# Reading a nanobody interface with a BrnT family toxin, mutation by mutation

The target, a bacterial BrnT family toxin: MRFEWDEAKNQRNLAKHKVRFETAVLVFDDAYSLTQRDETTDEEERWITLGSIAPSAVLFVVHTCFEHAGEEVLRIISARAATRPERRAYEEAKQGAKKRHRRHRRHERRGH

The starting binder, a nanobody (VHH): EVQLVESGGGLVQAGGSLRLSCVASGISIGLRLMAWYRQPPGNERDWVATIDAFSDYYADSVKGRFTVSRDNAKNTLYLQMNSLEPEDTATYYCWDILKQIWGQGTLVTVSS

Computed backbone of the complex, before any changes:
């Protein structure tokens, strides 16, 4: 997985939201991140990922996703701290995912 | 204007099933981060289930009994509730997590 962004946008995002895109990409290492399609624009397919970068630090990251040469590339568009309702929703789903993960069906690499 | 309208609630005996619907207008429900919450009489709103672009997540109290799903052609989010218990009695709300928009709620009463 590779990340890219417009550096001028990174500097504006830091000034406005106090988040560097270099920090924002850490949400994509979060196994419990939540993702939706962003419906606020019709010009390109944008995604929102809500994910943790540290204990008690959840970010709201707007990005695109495309494949190039067999590798996934994510372009970061903006990033900010999650609001309290957004963080609560993240933590609730994370709790459910942990319990559901332990009860996961047998779709593991077993010759069927 | 974005609106969410729940329906499908009613009176059901313990052990029964209901399917709740949440019809969206003003947005495409598609791959959006959506949730179901419930408010038992005289209590606070409790998280029930979340669905993101790729996965679904459940509170422990409903895991294995409830299933969240969506039908993009009808722009509708569903909550299939099986093996209902009296403790499931509540007003159920559909929630667009990132827009922070609630539906009006639909009442489910589970009798012993």
């Amino acid at each position: 997985m590779r990340f890219e962004w417009d550096e001028a946008k990174n500097q504006r995002n830091l000034a406005k939201h106090k988040v560097r895109f270099e920090t924002a990409v850490l949400v994509f290492d979060d196994a419990y991140s939540l993702t939706q399609r962003d419906e606020t624009t019709d010009e390109e397919e944008r995604w929102i990922t809500l994910g943790s970068i540290a204990p008690s630090a959840v970010l709201f990251v707007v990005h695109t996703c495309f494949e190039h040469a067999g590798e996934e590339v994510l372009r970061i568009i903006s990033a900010r701290a999650a609001t309290r309702p957004e963080r609560r929703a993240y933590e609730e789903a994370k709790q459910g995912a942990k319990k559901r993960h332990r009860r996961h069906r047998r779709h593991e690499r077993r010759g069927h | 204007e974005v609106q969410l309208v729940e329906s499908g609630g009613g009176l059901v005996q313990a052990g029964g099933s209901l399917r709740l619907s949440c019809v969206a207008s003003g947005i495409s429900i598609g791959l959006r981060l959506m949730a179901w919450y419930r408010q038992p009489p005289g209590n606070e709103r409790d998280w029930v289930a979340t669905i993101d672009a790729f996965s679904d997540y459940y509170a422990d109290s409903v895991k294995g009994r409830f299933t969240v799903s969506r039908d993009n052609a009808k722009n509708t989010l569903y909550l299939q509730m099986n093996s209902l218990e009296p403790e499931d009695t509540a007003t159920y709300y559909c929630w667009d997590i990132l827009k922070q928009i609630w539906g009006q709620g639909t009442l489910v009463t589970v009798s012993s």

Residues are numbered sequentially along each chain, not by an antibody scheme. Every structure and every change in binding described here is a prediction, not a measurement.

The site combines the target's strands, including the stretch from Leu34 to Arg37, with a helical surface from Pro85 to Ala97. The binder's Leu31 and Leu33 in CDR1, and Asp52 and Ala53 in CDR2, hydrogen-bond along that stretch. Its framework residues Tyr37 and Trp47 meet the helix, while Leu98 in CDR3 reaches the target's Ile48 and Phe60.

Each variant is compared with the template, the best design so far. Mutations are always in the binder.

## Arg32Met, Leu33Ser and Tyr57Asp

Q: What happens with Arg32Met and Leu33Ser in CDR1, plus Tyr57Asp in CDR2?

A: Predicted affinity decreases sharply, and the variant has no reliable placement. In the template, Arg32 lies against the target's Gln36, Leu33 against Leu34 and Gln36, and Tyr57 across Leu34, Ala93 and Ala97. Serine and aspartate probably cover these largely nonpolar surfaces poorly, but the three effects cannot be separated.

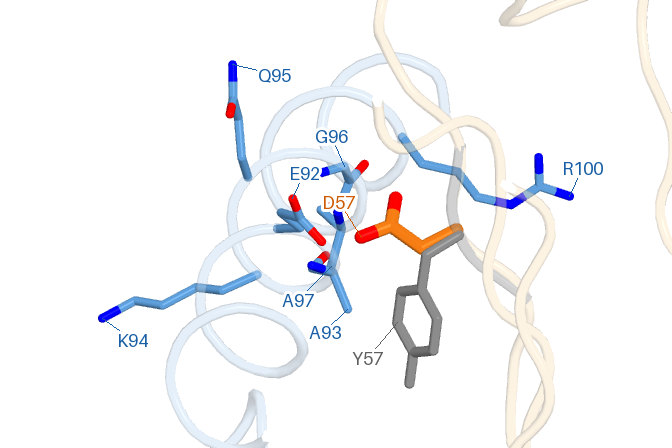
Tyr57Asp, laid onto the earlier pose near the target's Ala93 and Ala97, with the old side chain gray, the new one orange and target residues blue. Dashes in these pictures mark polar contacts in a single prediction; the text counts only contacts that most of the models share.

## Leu31Trp and Arg32Val

Q: How does CDR1 respond to Leu31Trp with Arg32Val?

A: Predicted binding is about the same, so the template stays. Trp31 keeps the leucine's backbone hydrogen bond to the target's Arg37 and its contact with Arg37 and Trp47. Val32 only grazes Gln36, while the binder's Phe54 gains contact with the target's Trp47. Small gains and losses may cancel.

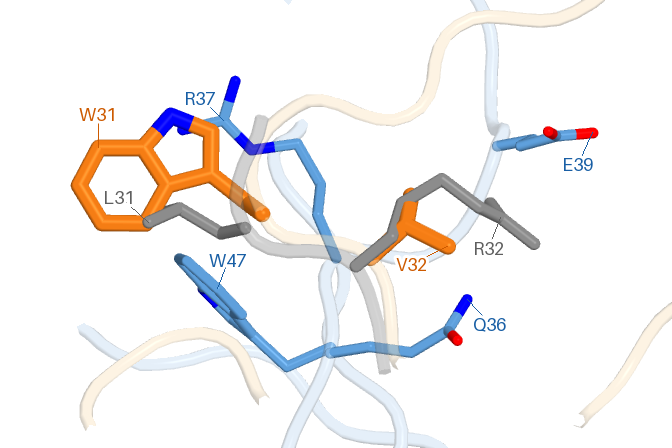
Leu31Trp and Arg32Val beside the target's Gln36, Arg37, Glu39 and Trp47.

## Ser28Thr

Q: What does one more methyl group, Ser28Thr, do in CDR1?

A: The modelled interaction gets stronger. Ser28 only brushes the target's Glu39, whereas Thr28 hydrogen-bonds to it through its backbone. The branched side chain may steady the loop in a suitable shape. This variant becomes the template.

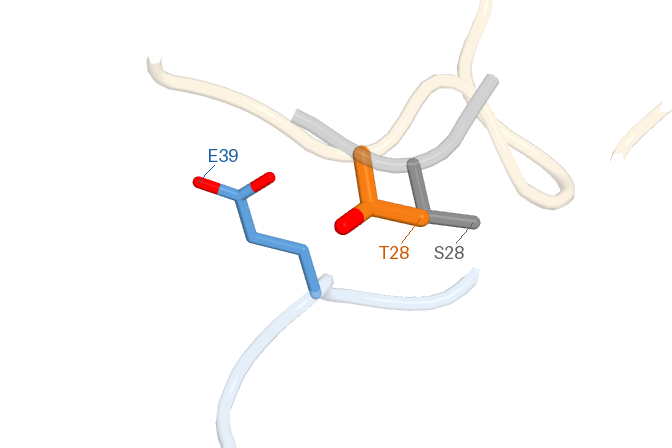
Ser28Thr near the target's Glu39.

## Arg32Tyr

Q: Can a ring stand in for CDR1's arginine, as in Arg32Tyr?

A: This variant is predicted to bind far worse, and its position on the target is uncertain. Arg32 rests on the target's Gln36, and a rigid ring may not fit where that flexible chain does. Lost charge alone seems an unlikely cause, since Val32 was tolerated alongside Trp31.

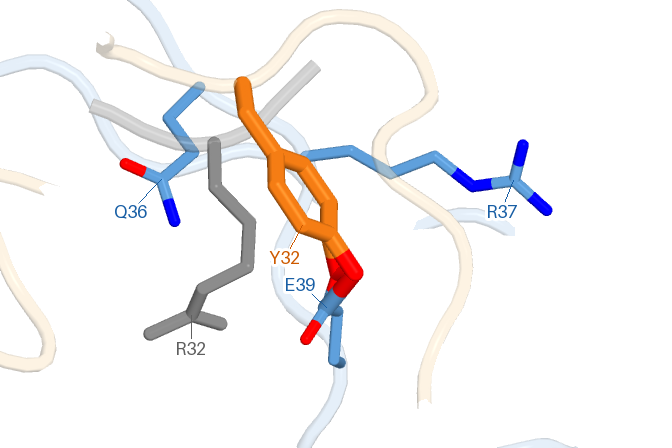
Arg32Tyr with the target's Gln36, Arg37 and Glu39.

## Phe54Lys and Leu98Ile

Q: What follows from Phe54Lys in CDR2 and Leu98Ile in CDR3?

A: Predicted affinity increases, and both mutations enter the template. Phe54 lay against the target's Thr35, Trp47 and Arg106; Lys54 instead hydrogen-bonds to Ser33, including its backbone. Leu98 touched the target's Ile48, Phe60 and Glu86, while Ile98 sits against Gln36 and Phe60. Either the polar contact or the reshaped hydrophobic fit could be responsible.

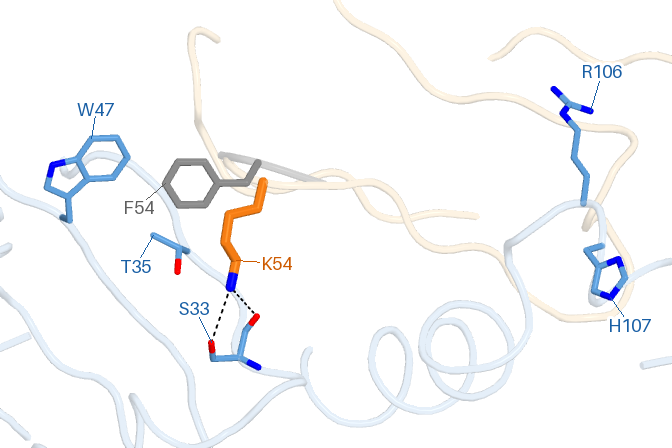
Phe54Lys among the target's Ser33, Thr35, Trp47 and Arg106.

## Asp52Glu and Ser55Tyr

Q: How does CDR2 take two larger side chains, Asp52Glu and Ser55Tyr?

A: The pair is computed to be strongly unfavorable, leaving no dependable model of the complex. Asp52 touches the target's Leu34 and hydrogen-bonds to the backbone of Thr35, and Ser55 bonds to the target's Arg100. Longer side chains could upset either arrangement.

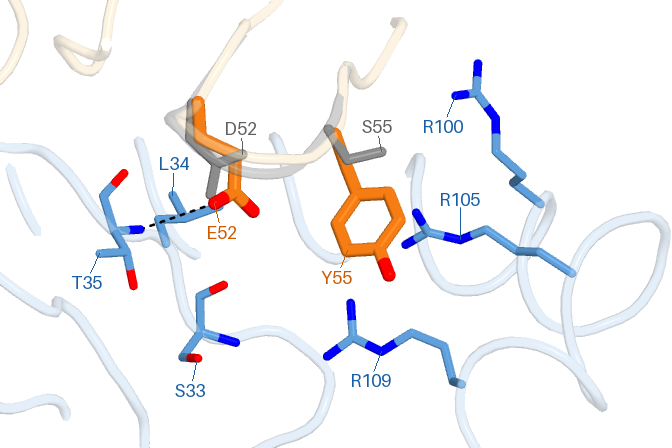
Asp52Glu and Ser55Tyr near the target's Leu34, Thr35 and Arg100.

## Ile29Ser and Gln100Asp

Q: What about Ile29Ser in CDR1 with Gln100Asp in CDR3?

A: The result is a much poorer predicted binder. Ile29 had no stable target contact, Ser29 just skims the target's Thr40, and Asp100 touches Pro85 as the glutamine did. Nearby contacts rearrange: the binder's Leu33 loses its backbone bond to the target's Gln36, which now bonds to the binder's Ala53 and Arg70. Ile29 may support CDR1 from within, though this pair cannot establish that.

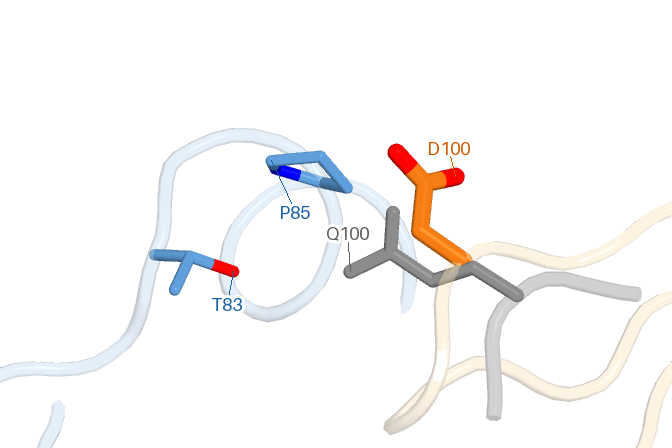
Gln100Asp beside the target's Thr83 and Pro85.

## Ser55Gly, Ile97Ala and Lys99Tyr

Q: Where does Ser55Gly in CDR2 lead, combined with Ile97Ala and Lys99Tyr in CDR3?

A: The modelled interaction gets much weaker, with no clear binding arrangement. Glycine lacks the hydroxyl of Ser55, which bonded to the target's Arg100, and alanine offers less than Ile97 to cover Ala89. Lys99 had only a marginal contact with the target's Thr40. Any of the three could contribute.

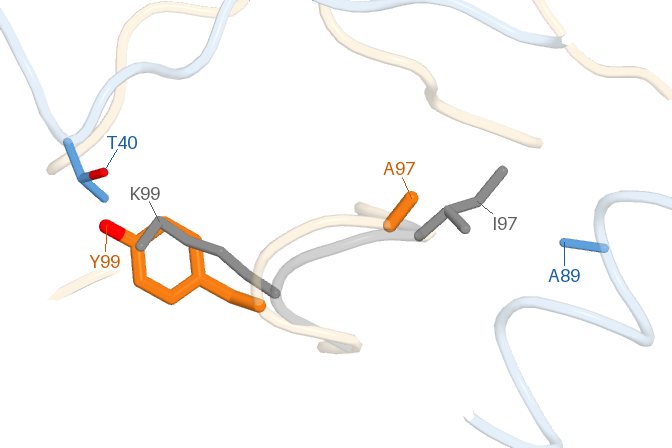
Ile97Ala and Lys99Tyr, laid onto the earlier pose near the target's Thr40 and Ala89.

## Thr28Ser, Asp56Thr and Gln100Asp

Q: What comes of Thr28Ser, Asp56Thr and Gln100Asp, one in each CDR?

A: This variant is predicted to bind better and becomes the template, restoring serine at 28. Thr28 was by now only brushing the target's Glu39, as Ser28 does. Thr56 and Asp100 give up their predecessors' contacts with the target's Arg100 and Pro85. The binder's Trp95 gains contact with the target's Ala89, while Lys54 loses a bond to Ser33. These shifts do not clearly explain the gain, but tolerance of Asp100 here casts suspicion on Ile29Ser earlier.

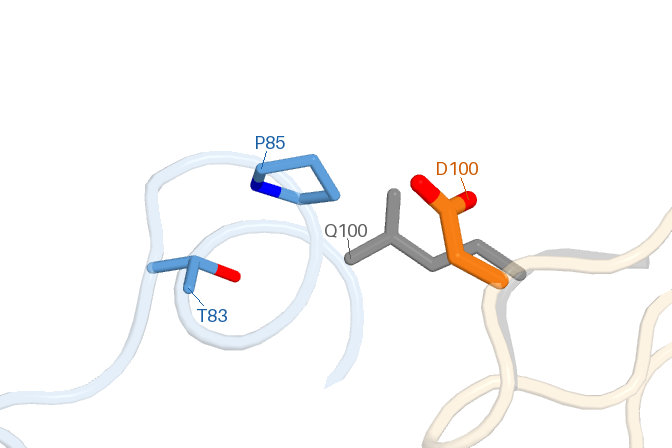
Gln100Asp with the target's Thr83 and Pro85.

## Leu33Glu

Q: What does a charge do at CDR1 position 33, with Leu33Glu?

A: Predicted affinity decreases steeply, and the binder cannot be placed with confidence. Leu33 nestles against the target's Leu34 and makes a backbone hydrogen bond to Gln36. A carboxylate there would probably shed water without finding a compensating partner.

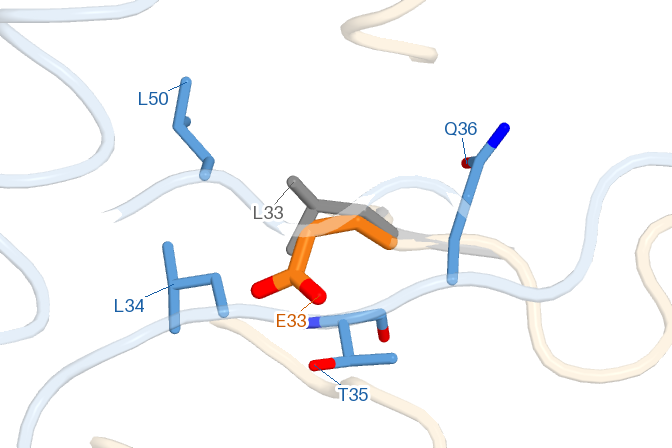
Leu33Glu, laid onto the earlier pose by the target's Leu34, Gln36 and Leu50.

## Ser28Phe, Tyr57Phe and Ile97Trp

Q: How do the aromatic substitutions Ser28Phe, Tyr57Phe and Ile97Trp fare across the three CDRs?

A: Together they are computed to be highly unfavorable, and no trustworthy pose emerges. Ser28 sat lightly by the target's Glu39, Tyr57 covered Leu34, Ala93 and Ala97, and Ile97 met Ala89. Tryptophan might crowd the helix, but the ring at 28 or the missing hydroxyl at 57 could also matter.

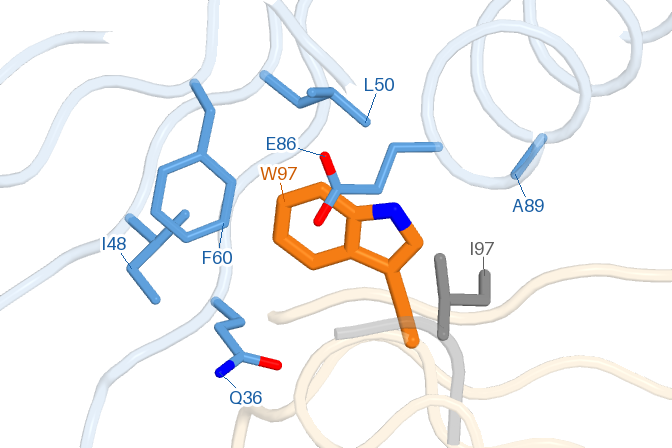
Ile97Trp, laid onto the earlier pose among the target's Ile48, Phe60, Glu86 and Ala89.

## Leu31Ile, Ala53Val and Ile98Leu

Q: What is the effect of one conservative swap per CDR: Leu31Ile, Ala53Val and Ile98Leu?

A: The variant is predicted to bind much worse. Ile31 still touches the target's Arg37 and Trp47 but loses the backbone bond to Arg37. Val53 keeps the alanine's contact and backbone bond with Thr35, and Leu98 adds Ile48 and Glu86 to Gln36 and Phe60. The lost bond is a plausible cause, though not an isolated one.

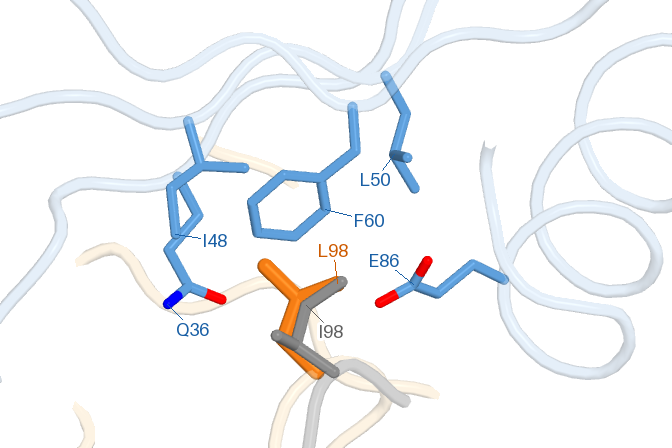
Ile98Leu among the target's Gln36, Ile48, Phe60 and Glu86.

## Asp52Ser and Lys54Asn

Q: What if CDR2 trades two charges for neutral groups, with Asp52Ser and Lys54Asn?

A: The modelled interaction gets weaker. Ser52 loses the aspartate's contact with the target's Leu34 and its bond to the Thr35 backbone. Asn54 makes no lasting contact, though Lys54 was only skimming the target's Ser33 and Thr35. Position 52 is therefore the likelier cause, perhaps because serine is too short.

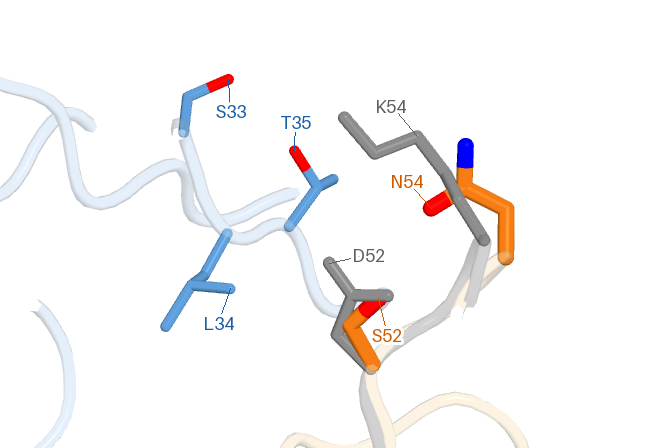
Asp52Ser and Lys54Asn along the target's Ser33, Leu34 and Thr35.

## Leu33Val

Q: How does a smaller hydrophobic residue, Leu33Val, serve in CDR1?

A: It gives a far poorer predicted binder. Val33 keeps the contact with the target's Leu34 and the backbone bond to Gln36, and even adds contact with Gln36, so the contacts do not explain the loss. Leucine's length and shape may matter as well as its hydrophobicity.

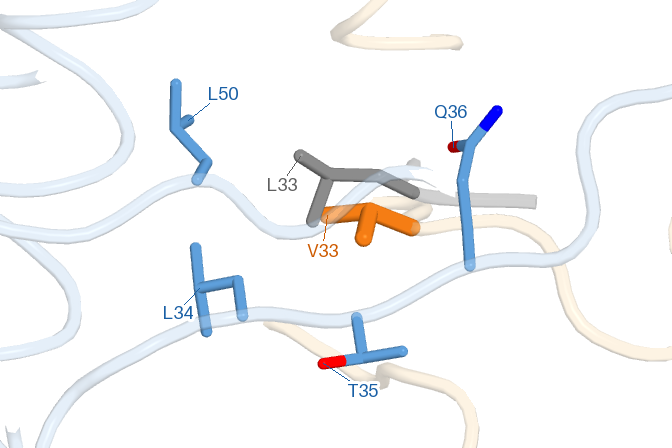
Leu33Val facing the target's Leu34, Gln36 and Leu50.

## Arg32Trp

Q: What does the largest ring do in CDR1, with Arg32Trp?

A: Predicted affinity decreases greatly. Trp32 keeps the contact with the target's Gln36, reaches Arg37 and hydrogen-bonds to Glu39. However, the binder's Leu31 and Leu33 lose their backbone bonds to Arg37 and Gln36. The ring appears to make its own contacts at its neighbors' expense, which fits the result for tyrosine.

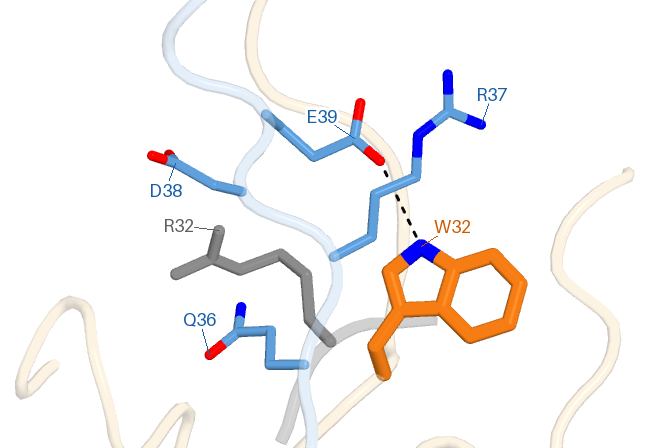
Arg32Trp beside the target's Gln36, Arg37 and Glu39.

## Leu31Val

Q: And if CDR1 position 31 is shortened by Leu31Val?

A: The mutation is computed to be unfavorable. Val31 still touches the target's Arg37 and Trp47, but the backbone bond to Arg37 disappears, as it did with isoleucine. Both residues branch next to the backbone, unlike leucine and tryptophan, which suggests that such branching disturbs the pairing.

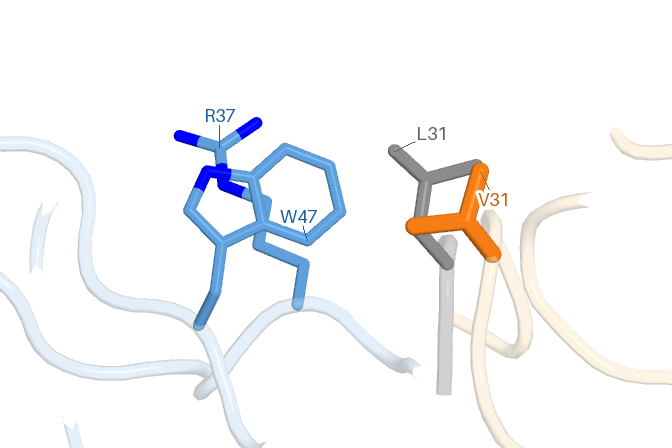
Leu31Val against the target's Arg37 and Trp47.

## Leu31Trp and Ile98Tyr

Q: What results from Leu31Trp in CDR1 with Ile98Tyr in CDR3?

A: This pair is predicted to bind worse. Trp31 again preserves the leucine's contacts and backbone bond. Tyr98 keeps the target's Phe60 and gains Ile48 but loses Gln36, as does the binder's Arg32. Since Trp31 was tolerated before, albeit with Val32, the bulky tyrosine is the more probable cause.

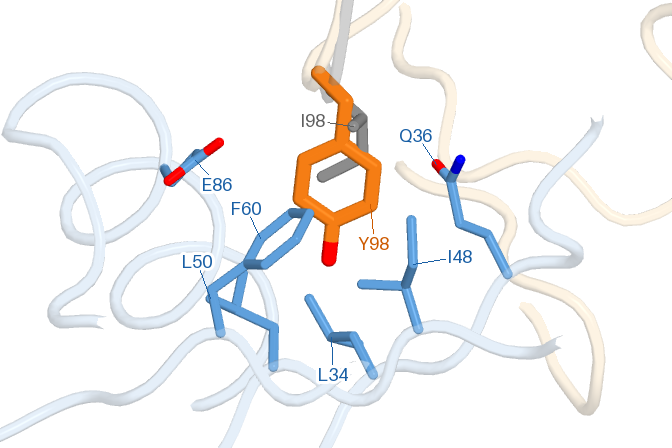
Ile98Tyr among the target's Gln36, Ile48, Leu50 and Phe60.

## Asp52Glu

Q: What does Asp52Glu do to CDR2 on its own?

A: The modelled interaction gets far weaker, and the pose becomes uncertain. Glutamate keeps the charge but adds a methylene, probably overshooting the position from which Asp52 bonds to the target's Thr35 backbone. This mutation could account for the earlier loss alongside Ser55Tyr.

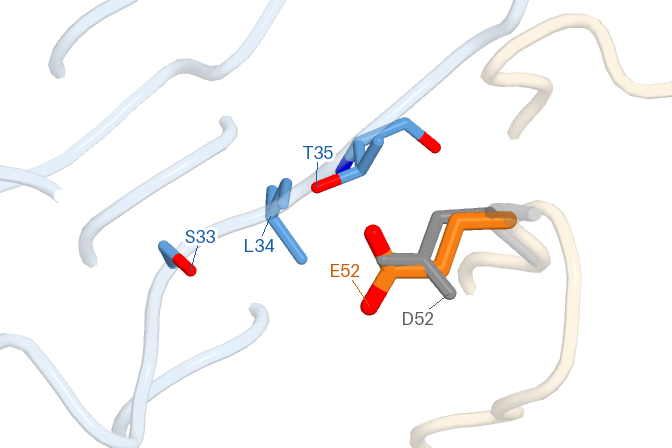
Asp52Glu, laid onto the earlier pose by the target's Ser33, Leu34 and Thr35.

## Leu33Ser and Tyr57Leu

Q: How do Leu33Ser in CDR1 and Tyr57Leu in CDR2 perform together?

A: Predicted affinity decreases markedly, and no convincing complex forms in the model. Both original residues touch the target's Leu34, and Tyr57 also spans Ala93 and Ala97. Shrinking both probably uncovers this patch, although the other results at 33 suggest that serine alone might be enough.

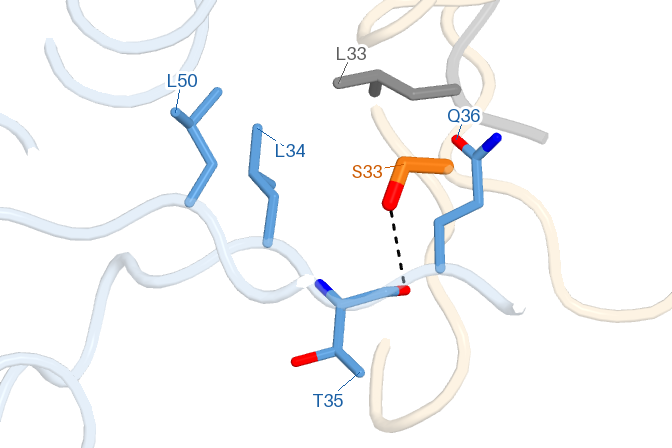
Leu33Ser near the target's Leu34, Gln36 and Leu50.

## The resulting design

The best design is the template that came from Thr28Ser, Asp56Thr and Gln100Asp. It differs from the start by Phe54Lys, Asp56Thr, Leu98Ile and Gln100Asp. It is predicted to bind far better than the start, with a confidently modelled interface.

Its sequence: EVQLVESGGGLVQAGGSLRLSCVASGISIGLRLMAWYRQPPGNERDWVATIDAKSTYYADSVKGRFTVSRDNAKNTLYLQMNSLEPEDTATYYCWDIIKDIWGQGTLVTVSS

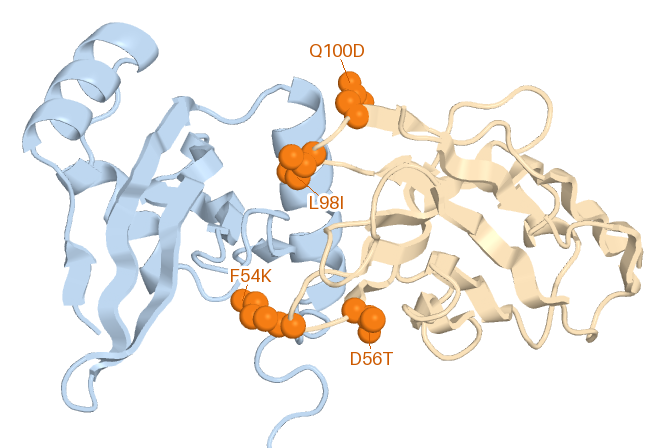
The whole final complex, with the target pale blue, the binder pale orange and side chains that differ from the start as orange spheres.

## What this target wants from a binder

The predictions favor a binder that preserves hydrogen bonding along the target's strand from Thr35 to Arg37. That means leucine at binder position 33, aspartate at 52 with alanine kept beside it at 53, and a residue at 31 that does not branch next to the backbone, preferably leucine. Arginine suits position 32.

On the helix, the favored design keeps its own Tyr37 and Trp47 against the target's Glu92, Tyr57 across Leu34, Ala93 and Ala97, and Trp95 and Ile97 on Ala89. A medium aliphatic residue at 98 meets the target's Phe60. These positions were either untested or changed only in combination, so their preferences are less certain, as are the separate merits of Lys54, Thr56 and Asp100.

The predictions argue against large rings at 32, a smaller or charged residue at 33, valine or isoleucine at 31, and a longer or shorter side chain at 52. Extra side-chain contact is not expected to help when it costs the backbone hydrogen bonds to the target's strand.